User: The target is the antirestriction protein KlcA from Escherichia coli.

Target sequence: MNTQDQPVTASLVAEAQRLDFLPTYFGPRLMMRGEALVYAWLRRLCERYNGAYWHYYTLSDGGFYLAPDLAERLEIEVDGNGFRGELSADAAGIVATLFALGQLAAEIAGTDAADALIDRYHFLRGFAAGHPEAAAIYRAID

Starting antibody Fv, numbered sequentially along each chain, with H: and L: marking heavy and light residues and target residues left unprefixed: VH: QVQLVQSGAEVKKPGASVKVSCKASGYTFTDYTMNWVRQAPGQGLEWMGEIRKRSGVTYYDEKFQGRVTMTRDTSISTAYMELSRLRSDDTAVYYCARSKGNWDDSFDYWGQGTTVTVSS VL: DIQMTQSPSFLSASVGDRVTITCRASQSVLNEVAWYQQKPEKAPKRLIYKASTLQSGVPSRFSGSGSGTEFTLTISSLQPEDFATYYCQQGFEPPFTFGQGTKLEIK

Predicted complex (target, then binder):
């Protein structure tokens, strides 16, 4: 029988619920900045990225992420750790979201809002361990 | 020593096109993104667009979309900017400028500038 | 588009003065601001990037500070060769916009 907690699952946010997503997960004061950081991070990580529609995903443990609606695999380059590899758009979105959360939390360190972002970061990082591309995701964010 | 050397001054009529070249030396051309920035007489600096370092993907400021084309030839380390359907208010100095691209979208080296005059 | 607003537009100062130029972004750009010096008939030269990192070869009298929406360039002891126009620029998201410039004249 299963000796682990139930797997964390991702759910696509339906069009009708999109307006609530960013304020719920980033908070109303940080939502525009948080969203902009996610997009800026993918642009920095992926040279081929030139804009896209973005999907929102909620995680069953309270995490979240954004991912571009692109069919092609994306070449991700991380300057600081030397990672270069191809990821699906979904995995690239997870990586960009993790970088954005880390950067935003560091900017507001020592606040209750930062603690909430750190929790979201850890939920998403935990979800990534079960992702089909987990090894590449973890190398990219290392 | 990093250098960006641009093509010479151009005088054009309204409706024409201009193509400015920028030859890079002193670094690995495909490790940096090339940007184009212009400056009208007595005015500030205006970013026009980029051609990305490895992929060659272009991104243009909306005001130039449809009139500008940025290309490059990596075998001779040269970038190009072509602006079509020229108007008198396109009279400016056109600069190429490189950026790191990923983590630093500021411009550490600039070409000498190419004056484009559109007679009105 | 993110607007970058510089002040003052014009500044006159004496050799040896401490001068400060400010730049305000219409939205947060984190620390993604650079400062440029442009002399007449010359291309701009980057002085500062990432808000506060001094470009190699730039004199230490130049410094930058700020984050988010408010940024400053400071020249601690003005020299005759520092007369020029100064621009800030955000590198956070394209289009990578510049401030309108600050013309610094030396008395």
């Amino acid at each position: 029988m299963n000796t682990q907690d139930q797997p964390v699952t991702a759910s696509l946010v339906a069009e009708a619920q999109r307006l609530d997503f960013l304020p719920t997960y980033f908070g109303p004061r940080l939502m525009m900045r948080g969203e902009a950081l996610v997009y800026a991070w993918l642009r920095r990580l992926c040279e081929r990225y030139n804009g896209a529609y973005w999907h929102y995903y909620t995680l069953s443990d309270g995490g979240f992420y954004l991912a571009p609606d692109l069919a092609e695999r994306l070449e991700i380059e991380v300057d600081g750790n030397g990672f270069r590899g191809e990821l699906s758009a979904d995995a690239a979105g997870i990586v960009a979201t993790l970088f954005a959360l880390g950067q935003l939390a560091a900017e507001i360190a020592g606040t209750d809002a930062a603690d909430a972002l750190i929790d979201r970061y850890h939920f998403l990082r935990g979800f990534a361990a079960g992702h089909p591309e987990a090894a590449a995701i973890y190398r990219a964010i290392d | 020593q990093v250098q960006l050397v641009q093509s010479g001054a151009e005088v054009k009529k309204p409706g024409a096109s201009v193509k400015v070249s920028c030859k890079a030396s002193g670094y690995t051309f495909t490790d940096y993104t090339m940007n184009w920035v212009r400056q009208a007489p007595g005015q500030g600096l205006e970013w026009m667009g980029e051609i990305r370092k490895r992929s060659g993907v272009t991104y243009y400021d909306e005001k130039f979309q449809g009139r500008v084309t940025m290309t490059r030839d990596t075998s001779i380390s040269t970038a190009y900017m072509e602006l079509s359907r020229l108007r008198s208010d396109d009279t400016a100095v056109y600069y190429c400028a490189r950026s790191k691209g990923n983590w630093d979208d500021s411009f550490d080296y600039w070409g000498q500038g190419t004056t484009v005059t559109v007679s009105s | 588009d993110i607007q970058m607003t510089q002040s003052p537009s014009f500044l006159s100062a004496s050799v040896g003065d401490r001068v400060t130029i400010t730049c305000r972004a219409s939205q947060s750009v984190l620390n993604e601001v650079a400062w440029y010096q442009q002399k007449p008939e010359k291309a701009p030269k980057r002085l500062i990037y990432k808000a506060s990192t001094l470009q190699s070869g730039v004199p230490s009298r130049f410094s930058g500070s700020g984050s988010g929406t408010e940024f400053t360039l400071t020249i601690s002891s003005l020299q005759p060769e520092d007369f020029a126009t100064y621009y800030c620029q955000q590198g956070f998201e394209p289009p990578f916009t510049f401030g309108q410039g600050t013309k610094l004249e030396i008395k």

All structures and binding outcomes here are computed predictions, not measurements.

The first trial is L:L30N/L:P94D. L:L30 has no stable contact, and L:P94 rests against R43. The pair would impair recognition of the target. True?

Model: Not true; predicted recognition stays steady, and the starting design remains the running best. L:N30 hydrogen-bonds to Q103 and L:D94 adds a salt bridge with R43, yet together they bring no clear gain.

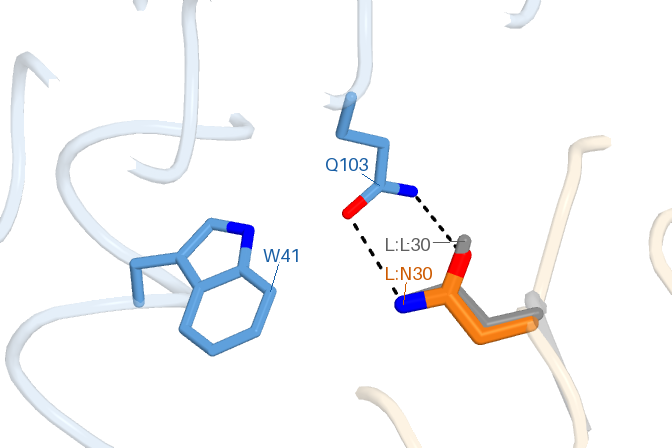
L:L30N near W41 and Q103, with the old side chain gray, the new one orange and target residues blue. Here and below, any dashes link polar atoms that lie close in one sampled model; a bond that most other predictions lack is treated as absent in the text.

User: The backbone of H:R54 hydrogen-bonds to E47, and its charge lies near R84. H:N102 just grazes R44, E47 and E77. Would you expect H:R54Q/H:N102E to destabilise the complex?

Model: Yes, it is predicted to be far less stable, so the pair is dropped. No reliable pose emerges. A glutamate near E47 and E77 may be repelled, but the two mutations cannot be judged separately.

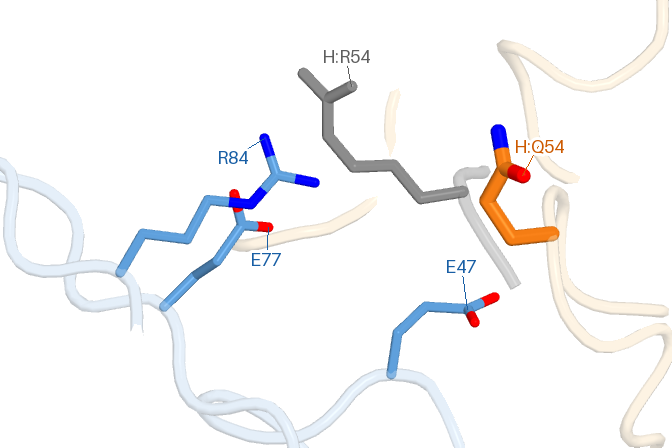
H:R54Q with E47, E77 and R84.

User: In CDR-L3, L:E93 has no lasting contact, while L:P94 lies against R43. Is the L:E93M/L:P94D version a better binder than the running best?

Model: Yes, it is predicted to be far better and becomes the running best. L:M93 packs against A40, L:D94 forms a salt bridge with R43, and H:Y59 now engages R43 and the Y49 backbone. A nonpolar side chain beside alanine and an acid beside arginine plausibly suit this helix, though neither mutation is tested alone here.

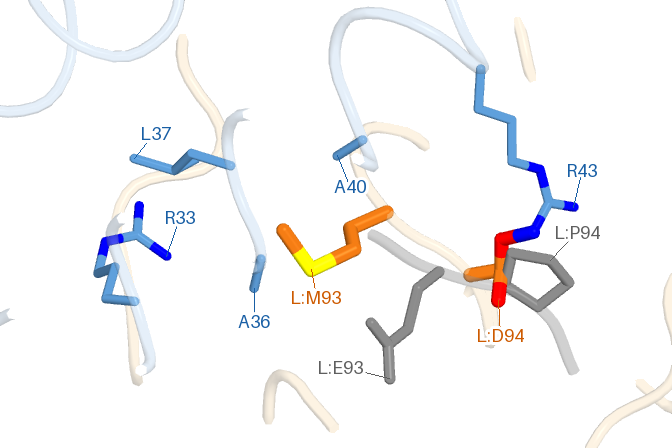
L:E93M/L:P94D with R33, A36, L37, A40 and R43.

User: L:L30 now touches W41 and Q103, while L:T53 has no regular partner. L:L30N/L:T53S would impair recognition. True?

Model: Not true; modelled recognition is about the same, and neither mutation is kept. L:N30 hydrogen-bonds to Q103, and L:S53 stays unengaged. Exchanging leucine packing for a polar bond may be a roughly even trade.

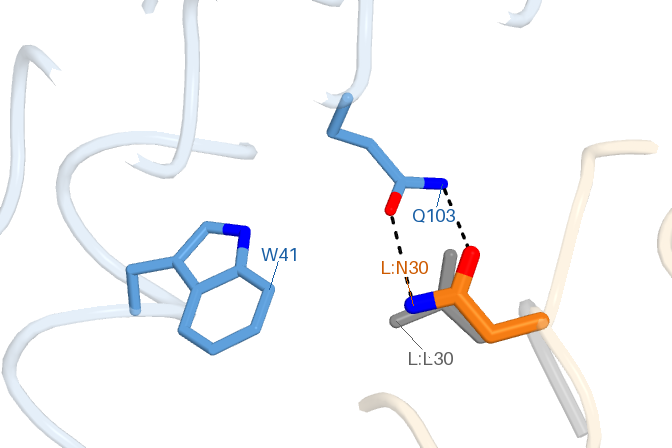
L:L30N beside W41 and Q103.

User: L:Q27 in CDR-L1 lies against R33 and hydrogen-bonds to it. Would you expect L:Q27Y to destabilise the complex?

Model: No, predicted stability stays about the same, and glutamine remains. Tyrosine keeps the packing against R33 without the hydrogen bond. Elsewhere, L:K50 gains a salt bridge with D79 as H:E50 loses its bridge with R43, so the changes may cancel.

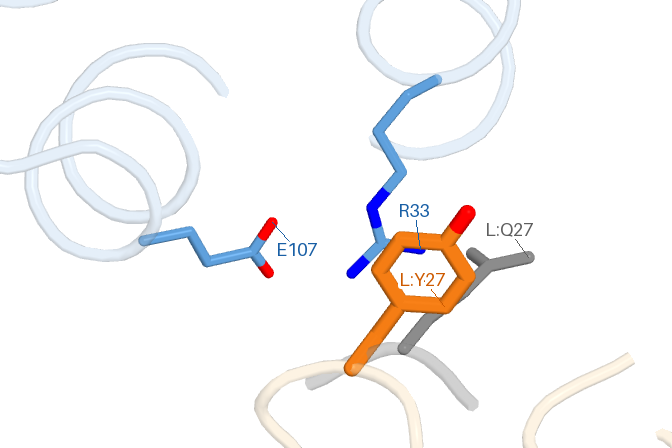
L:Q27Y with R33 and E107.

User: H:D31 makes no consistent contact, and L:L30 still touches W41 and Q103. Does H:D31S/L:L30N give a better binder than the running best?

Model: Yes, slightly better by prediction, and both mutations carry forward. H:S31 finds no partner, L:N30 bonds to Q103, and the L:F92 backbone bonds to R44. Those bonds also appear with the neutral L:L30N/L:T53S, so they do not explain this small gain.

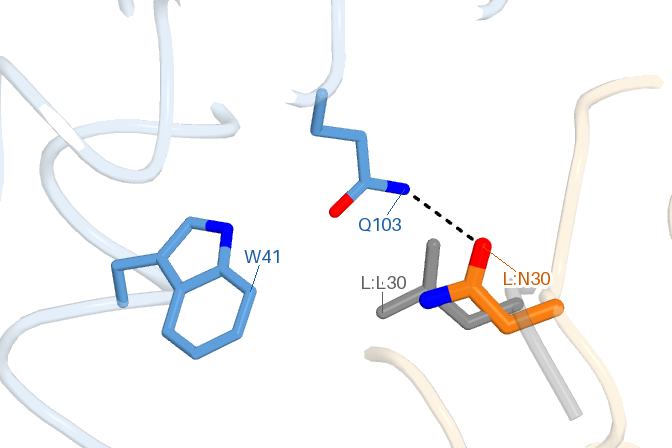
L:L30N shown with W41 and Q103.

User: H:R52 in CDR-H2 hydrogen-bonds to the backbone of R43, C46 and E47, and leans on E47. H:R52I would impair recognition. True?

Model: True, predicted recognition is greatly impaired, so arginine stays. Isoleucine still touches E47, but its side chain cannot donate hydrogen bonds. The backbones of H:K53 and H:R54 also lose their bonds to E47, suggesting that arginine anchors this CDR where the target's helix runs into a loop.

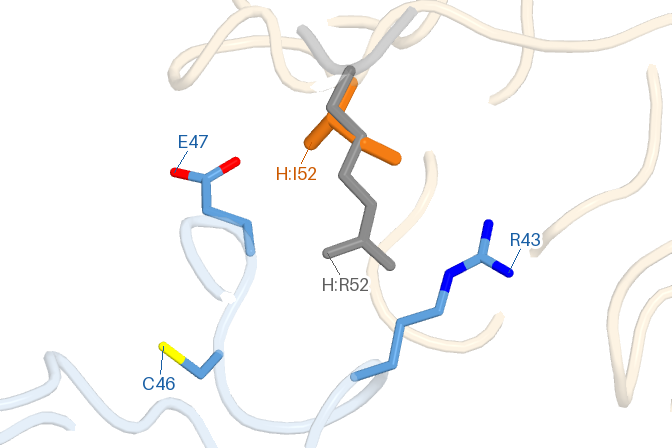
H:R52I with R43, C46 and E47.

User: H:Y59 packs against R43 and bonds to the Y49 backbone, and L:E32 has a salt bridge with R44. Would H:Y59Q/L:E32W destabilise the complex?

Model: Yes, the modelled complex is destabilised, and the pair is set aside. H:Q59 only brushes N50, while L:W32 lies against R44 with no charge to pair with it. Losing the tyrosine's contacts, the salt bridge or both could be responsible.

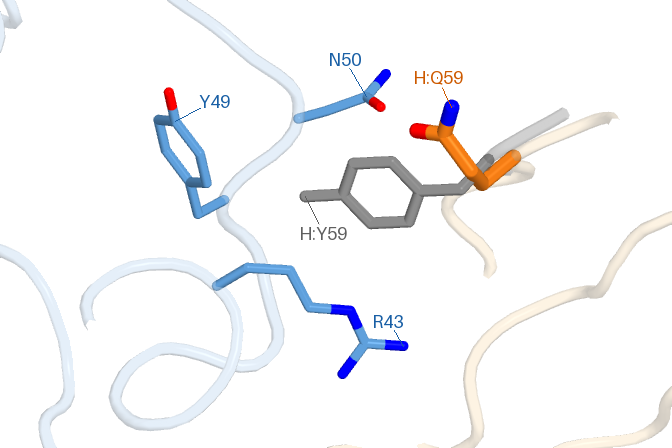
H:Y59Q with R43, Y49 and N50.

User: H:D105 in CDR-H3 has no persistent target contact at this point. Is the H:D105E version a better binder than the running best?

Model: Yes, it is the better predicted binder and takes over as the running best. H:E105 has no persistent contact either, but H:N102 now packs against R44 and bonds to its backbone, and H:W103 gains packing with E77. The longer acid may act indirectly, by adjusting how the loop sits.

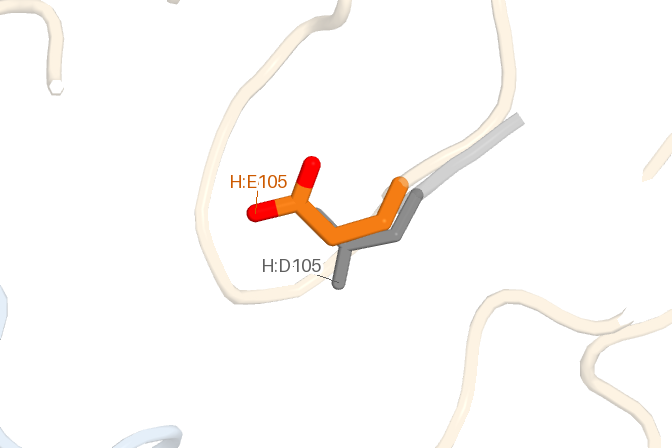
H:D105E, with no target residue near enough to be drawn.

User: L:D94 lies against R43 and forms a salt bridge with it. Reverting it with L:D94P would impair recognition. True?

Model: True, recognition is predicted to suffer, so aspartate is retained. Proline touches R43 without the salt bridge, and H:E50 also loses its bridge to that arginine. This isolates the value of L:D94 in the current design, probably as a charge partner for R43.

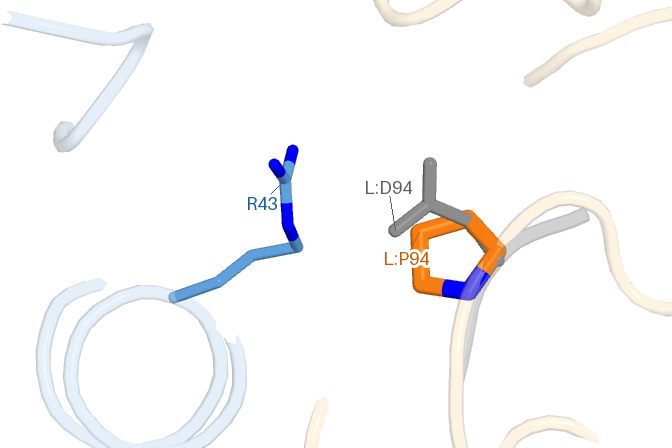
L:D94P beside R43.

User: H:N102 bonds to the R44 backbone and sits against R44 and E47. Would you expect H:N102D to destabilise the complex?

Model: Yes, computed stability falls, and asparagine stays. Aspartate gives up those contacts and places a negative charge near E77, while H:W103 loses its hold on E77. Charge repulsion and the loss of the amide hydrogen-bond donor are the likely costs.

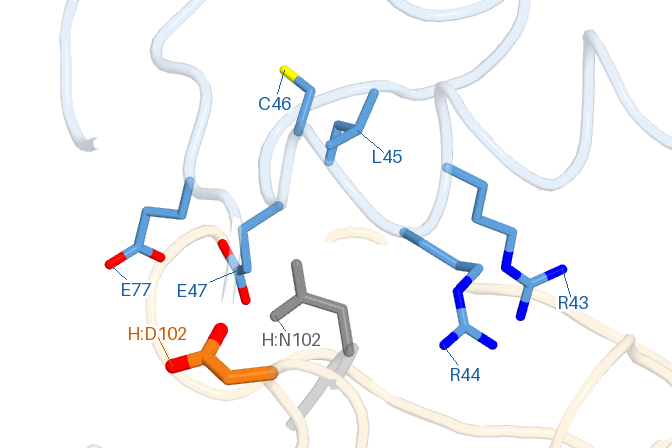
H:N102D with R43 through E47, and E77.

User: H:T33 has no steady partner, and L:D94 packs and pairs with R43. Is H:T33S/L:D94P a better binder than the running best?

Model: No, it is predicted to be poorer and is not adopted. H:S33 remains unengaged, and L:P94 keeps only the packing. H:E105 gains a salt bridge with R43, apparently without making up the loss. The result resembles that of L:D94P alone.

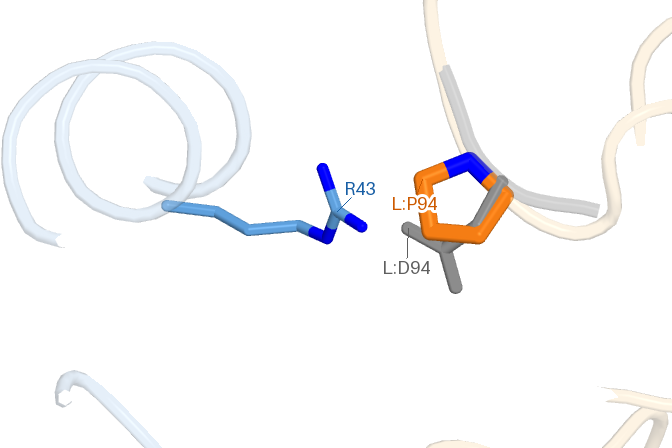
L:D94P shown with R43.

User: H:K100 makes no regular contact, and L:N30 hydrogen-bonds to Q103. H:K100N/L:N30T would impair recognition. True?

Model: True, modelled recognition is impaired, so both are discarded. H:N100 finds no partner, and L:T30 touches Q103 without bonding to it. L:Q27 and L:S28 also lose hydrogen bonds to R33. A shift in CDR-L1 may contribute, though an effect of H:K100N cannot be excluded.

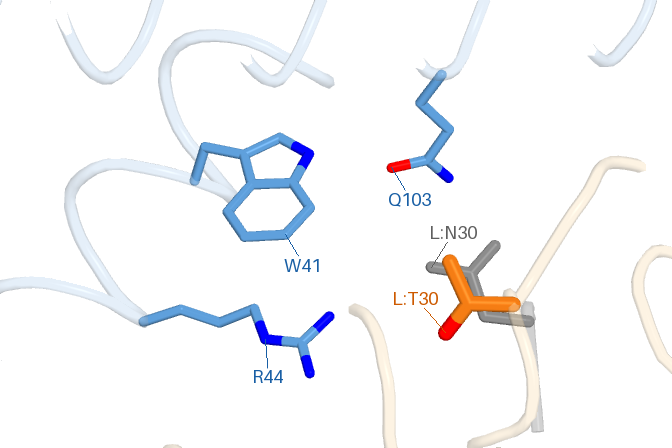
L:N30T with W41, R44 and Q103.

User: L:M93 rests on A40, and L:D94 has both packing and a salt bridge with R43. Would L:M93I/L:D94E destabilise the complex?

Model: Yes, it is expected to be less stable, and the running best stands. L:I93 still meets A40, and L:E94 keeps the salt bridge but loses the packing. As both mutations preserve chemical character, side-chain shape or length probably matters at one or both positions.

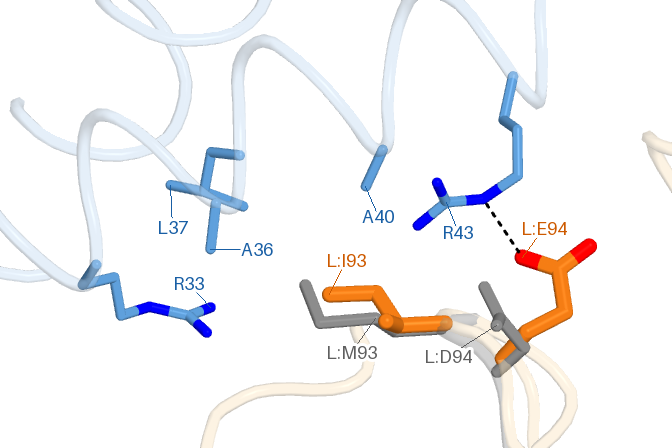
L:M93I/L:D94E with R33, A36, L37, A40 and R43.

User: H:R52 touches E47 and bonds to the backbone of R43, C46 and E47, while L:N30 bonds to Q103. Is H:R52K/L:N30L a better binder than the running best?

Model: No, predicted binding is poorer, and neither is kept. H:K52 touches E47 and L:L30 touches Q103, but their hydrogen bonds are gone. Lysine keeps a positive charge near R43 without arginine's broad array of donors. That possible cause fits H:R52I, although L:N30L may share the cost.

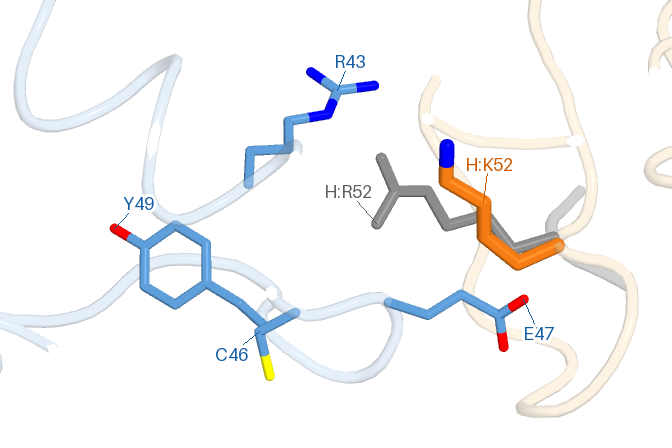
H:R52K with R43, C46, E47 and Y49.

User: H:V57 nestles against the target's loop at R48 and N50. H:V57I would impair recognition. True?

Model: True, though the predicted loss is slight; valine stays. Isoleucine touches the same residues, so the contacts offer no clear explanation. Its extra carbon may fit a little less comfortably.

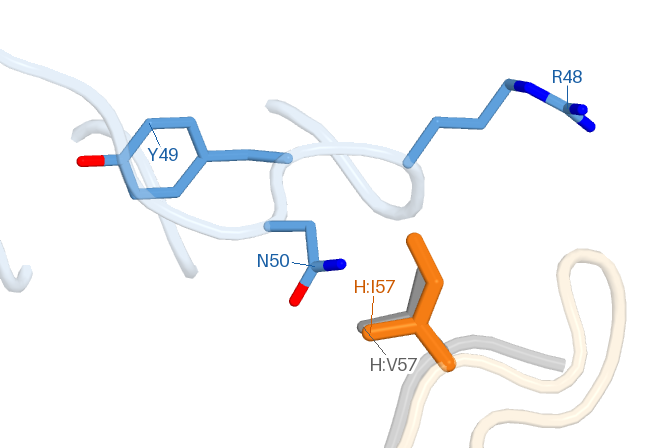
H:V57I with R48, Y49 and N50.

User: H:S55 bonds to E47 through both backbone and side chain, and touches R48. H:N102 lies against R44 and E47 and bonds to the R44 backbone. Would H:S55H/H:N102D destabilise the complex?

Model: Yes, predicted stability drops sharply, and the pair is rejected. H:H55 loses the side-chain bond to E47, and H:D102 sits near the negative charges of E47 and E77. H:N102D alone costs less, so losing the serine hydroxyl probably adds to the damage.

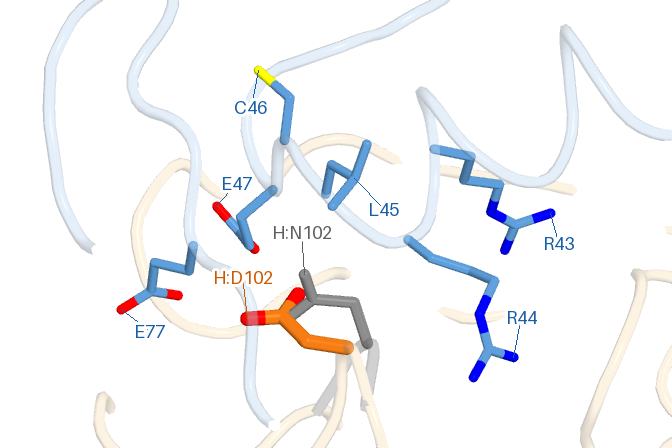
H:N102D shown with R43 through E47, and E77.

User: H:W103 packs among W41, R44, L45, E77, V78 and D79, and bonds to the backbone of R44 and E77. Is the H:W103N version a better binder than the running best?

Model: No, it is predicted to bind less well, so tryptophan stays. Asparagine bonds to R44 and touches R44 and D79, but no longer reaches W41, L45, E77 or V78. It is probably too small and polar to fill this partly hydrophobic space between helix and strand.

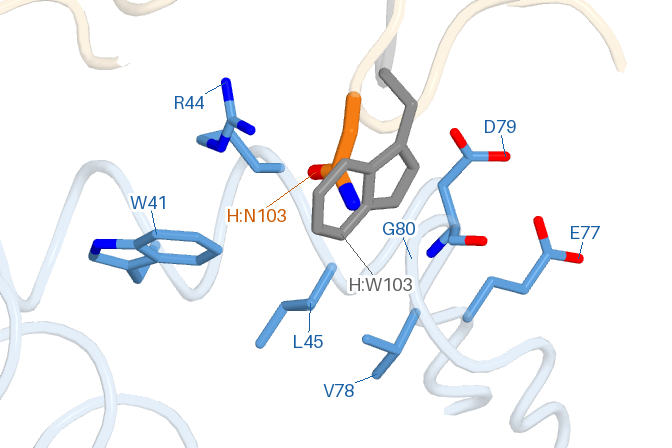
H:W103N with W41, R44, L45 and E77 through G80.

User: Which design is best overall?

Model: It carries H:D31S/H:D105E/L:L30N/L:E93M/L:P94D and is predicted to bind far better than the starting design, with a confidently modelled interface.

Final sequence: VH: QVQLVQSGAEVKKPGASVKVSCKASGYTFTSYTMNWVRQAPGQGLEWMGEIRKRSGVTYYDEKFQGRVTMTRDTSISTAYMELSRLRSDDTAVYYCARSKGNWDESFDYWGQGTTVTVSS VL: DIQMTQSPSFLSASVGDRVTITCRASQSVNNEVAWYQQKPEKAPKRLIYKASTLQSGVPSRFSGSGSGTEFTLTISSLQPEDFATYYCQQGFMDPFTFGQGTKLEIK

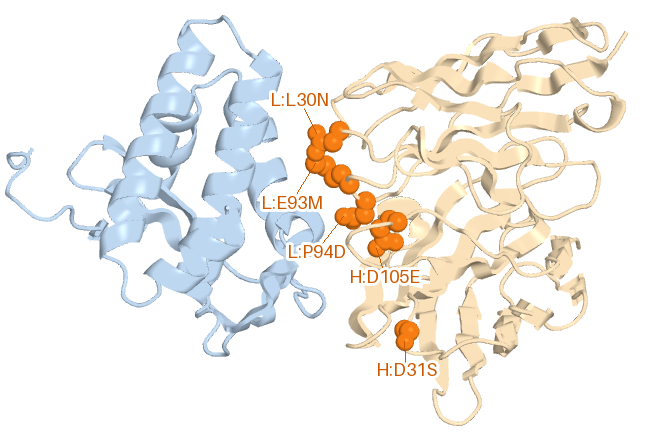
The final complex, with the target pale blue, the binder pale orange and side chains that differ from the start as orange spheres.

User: What does this target want from a binder?

Model: The predictions favor an interface built around R43, R44 and E47. Acids meet the arginines: H:E50 and L:D94 pair with R43, and L:E32 with R44, though only L:D94 is tested alone. Beside them, nonpolar L:M93 covers A40.

Along the end of the helix and the following loop, the predictions favor hydrogen-bond donors: arginine at H:52, a small hydroxyl at H:55 and a neutral amide at H:102. A large aromatic at H:103 spans W41, L45 and V78, and valine has a slight edge over isoleucine at H:57. Glutamate at H:105 seems to help indirectly, while support for H:Y59 and L:N30 comes only from paired mutations.

The changes to avoid, by these predictions, are an acid at H:102 near E47 and E77, loss of the bonds from H:R52 to the target's backbone, a small polar residue at H:103 and a return to proline at L:94.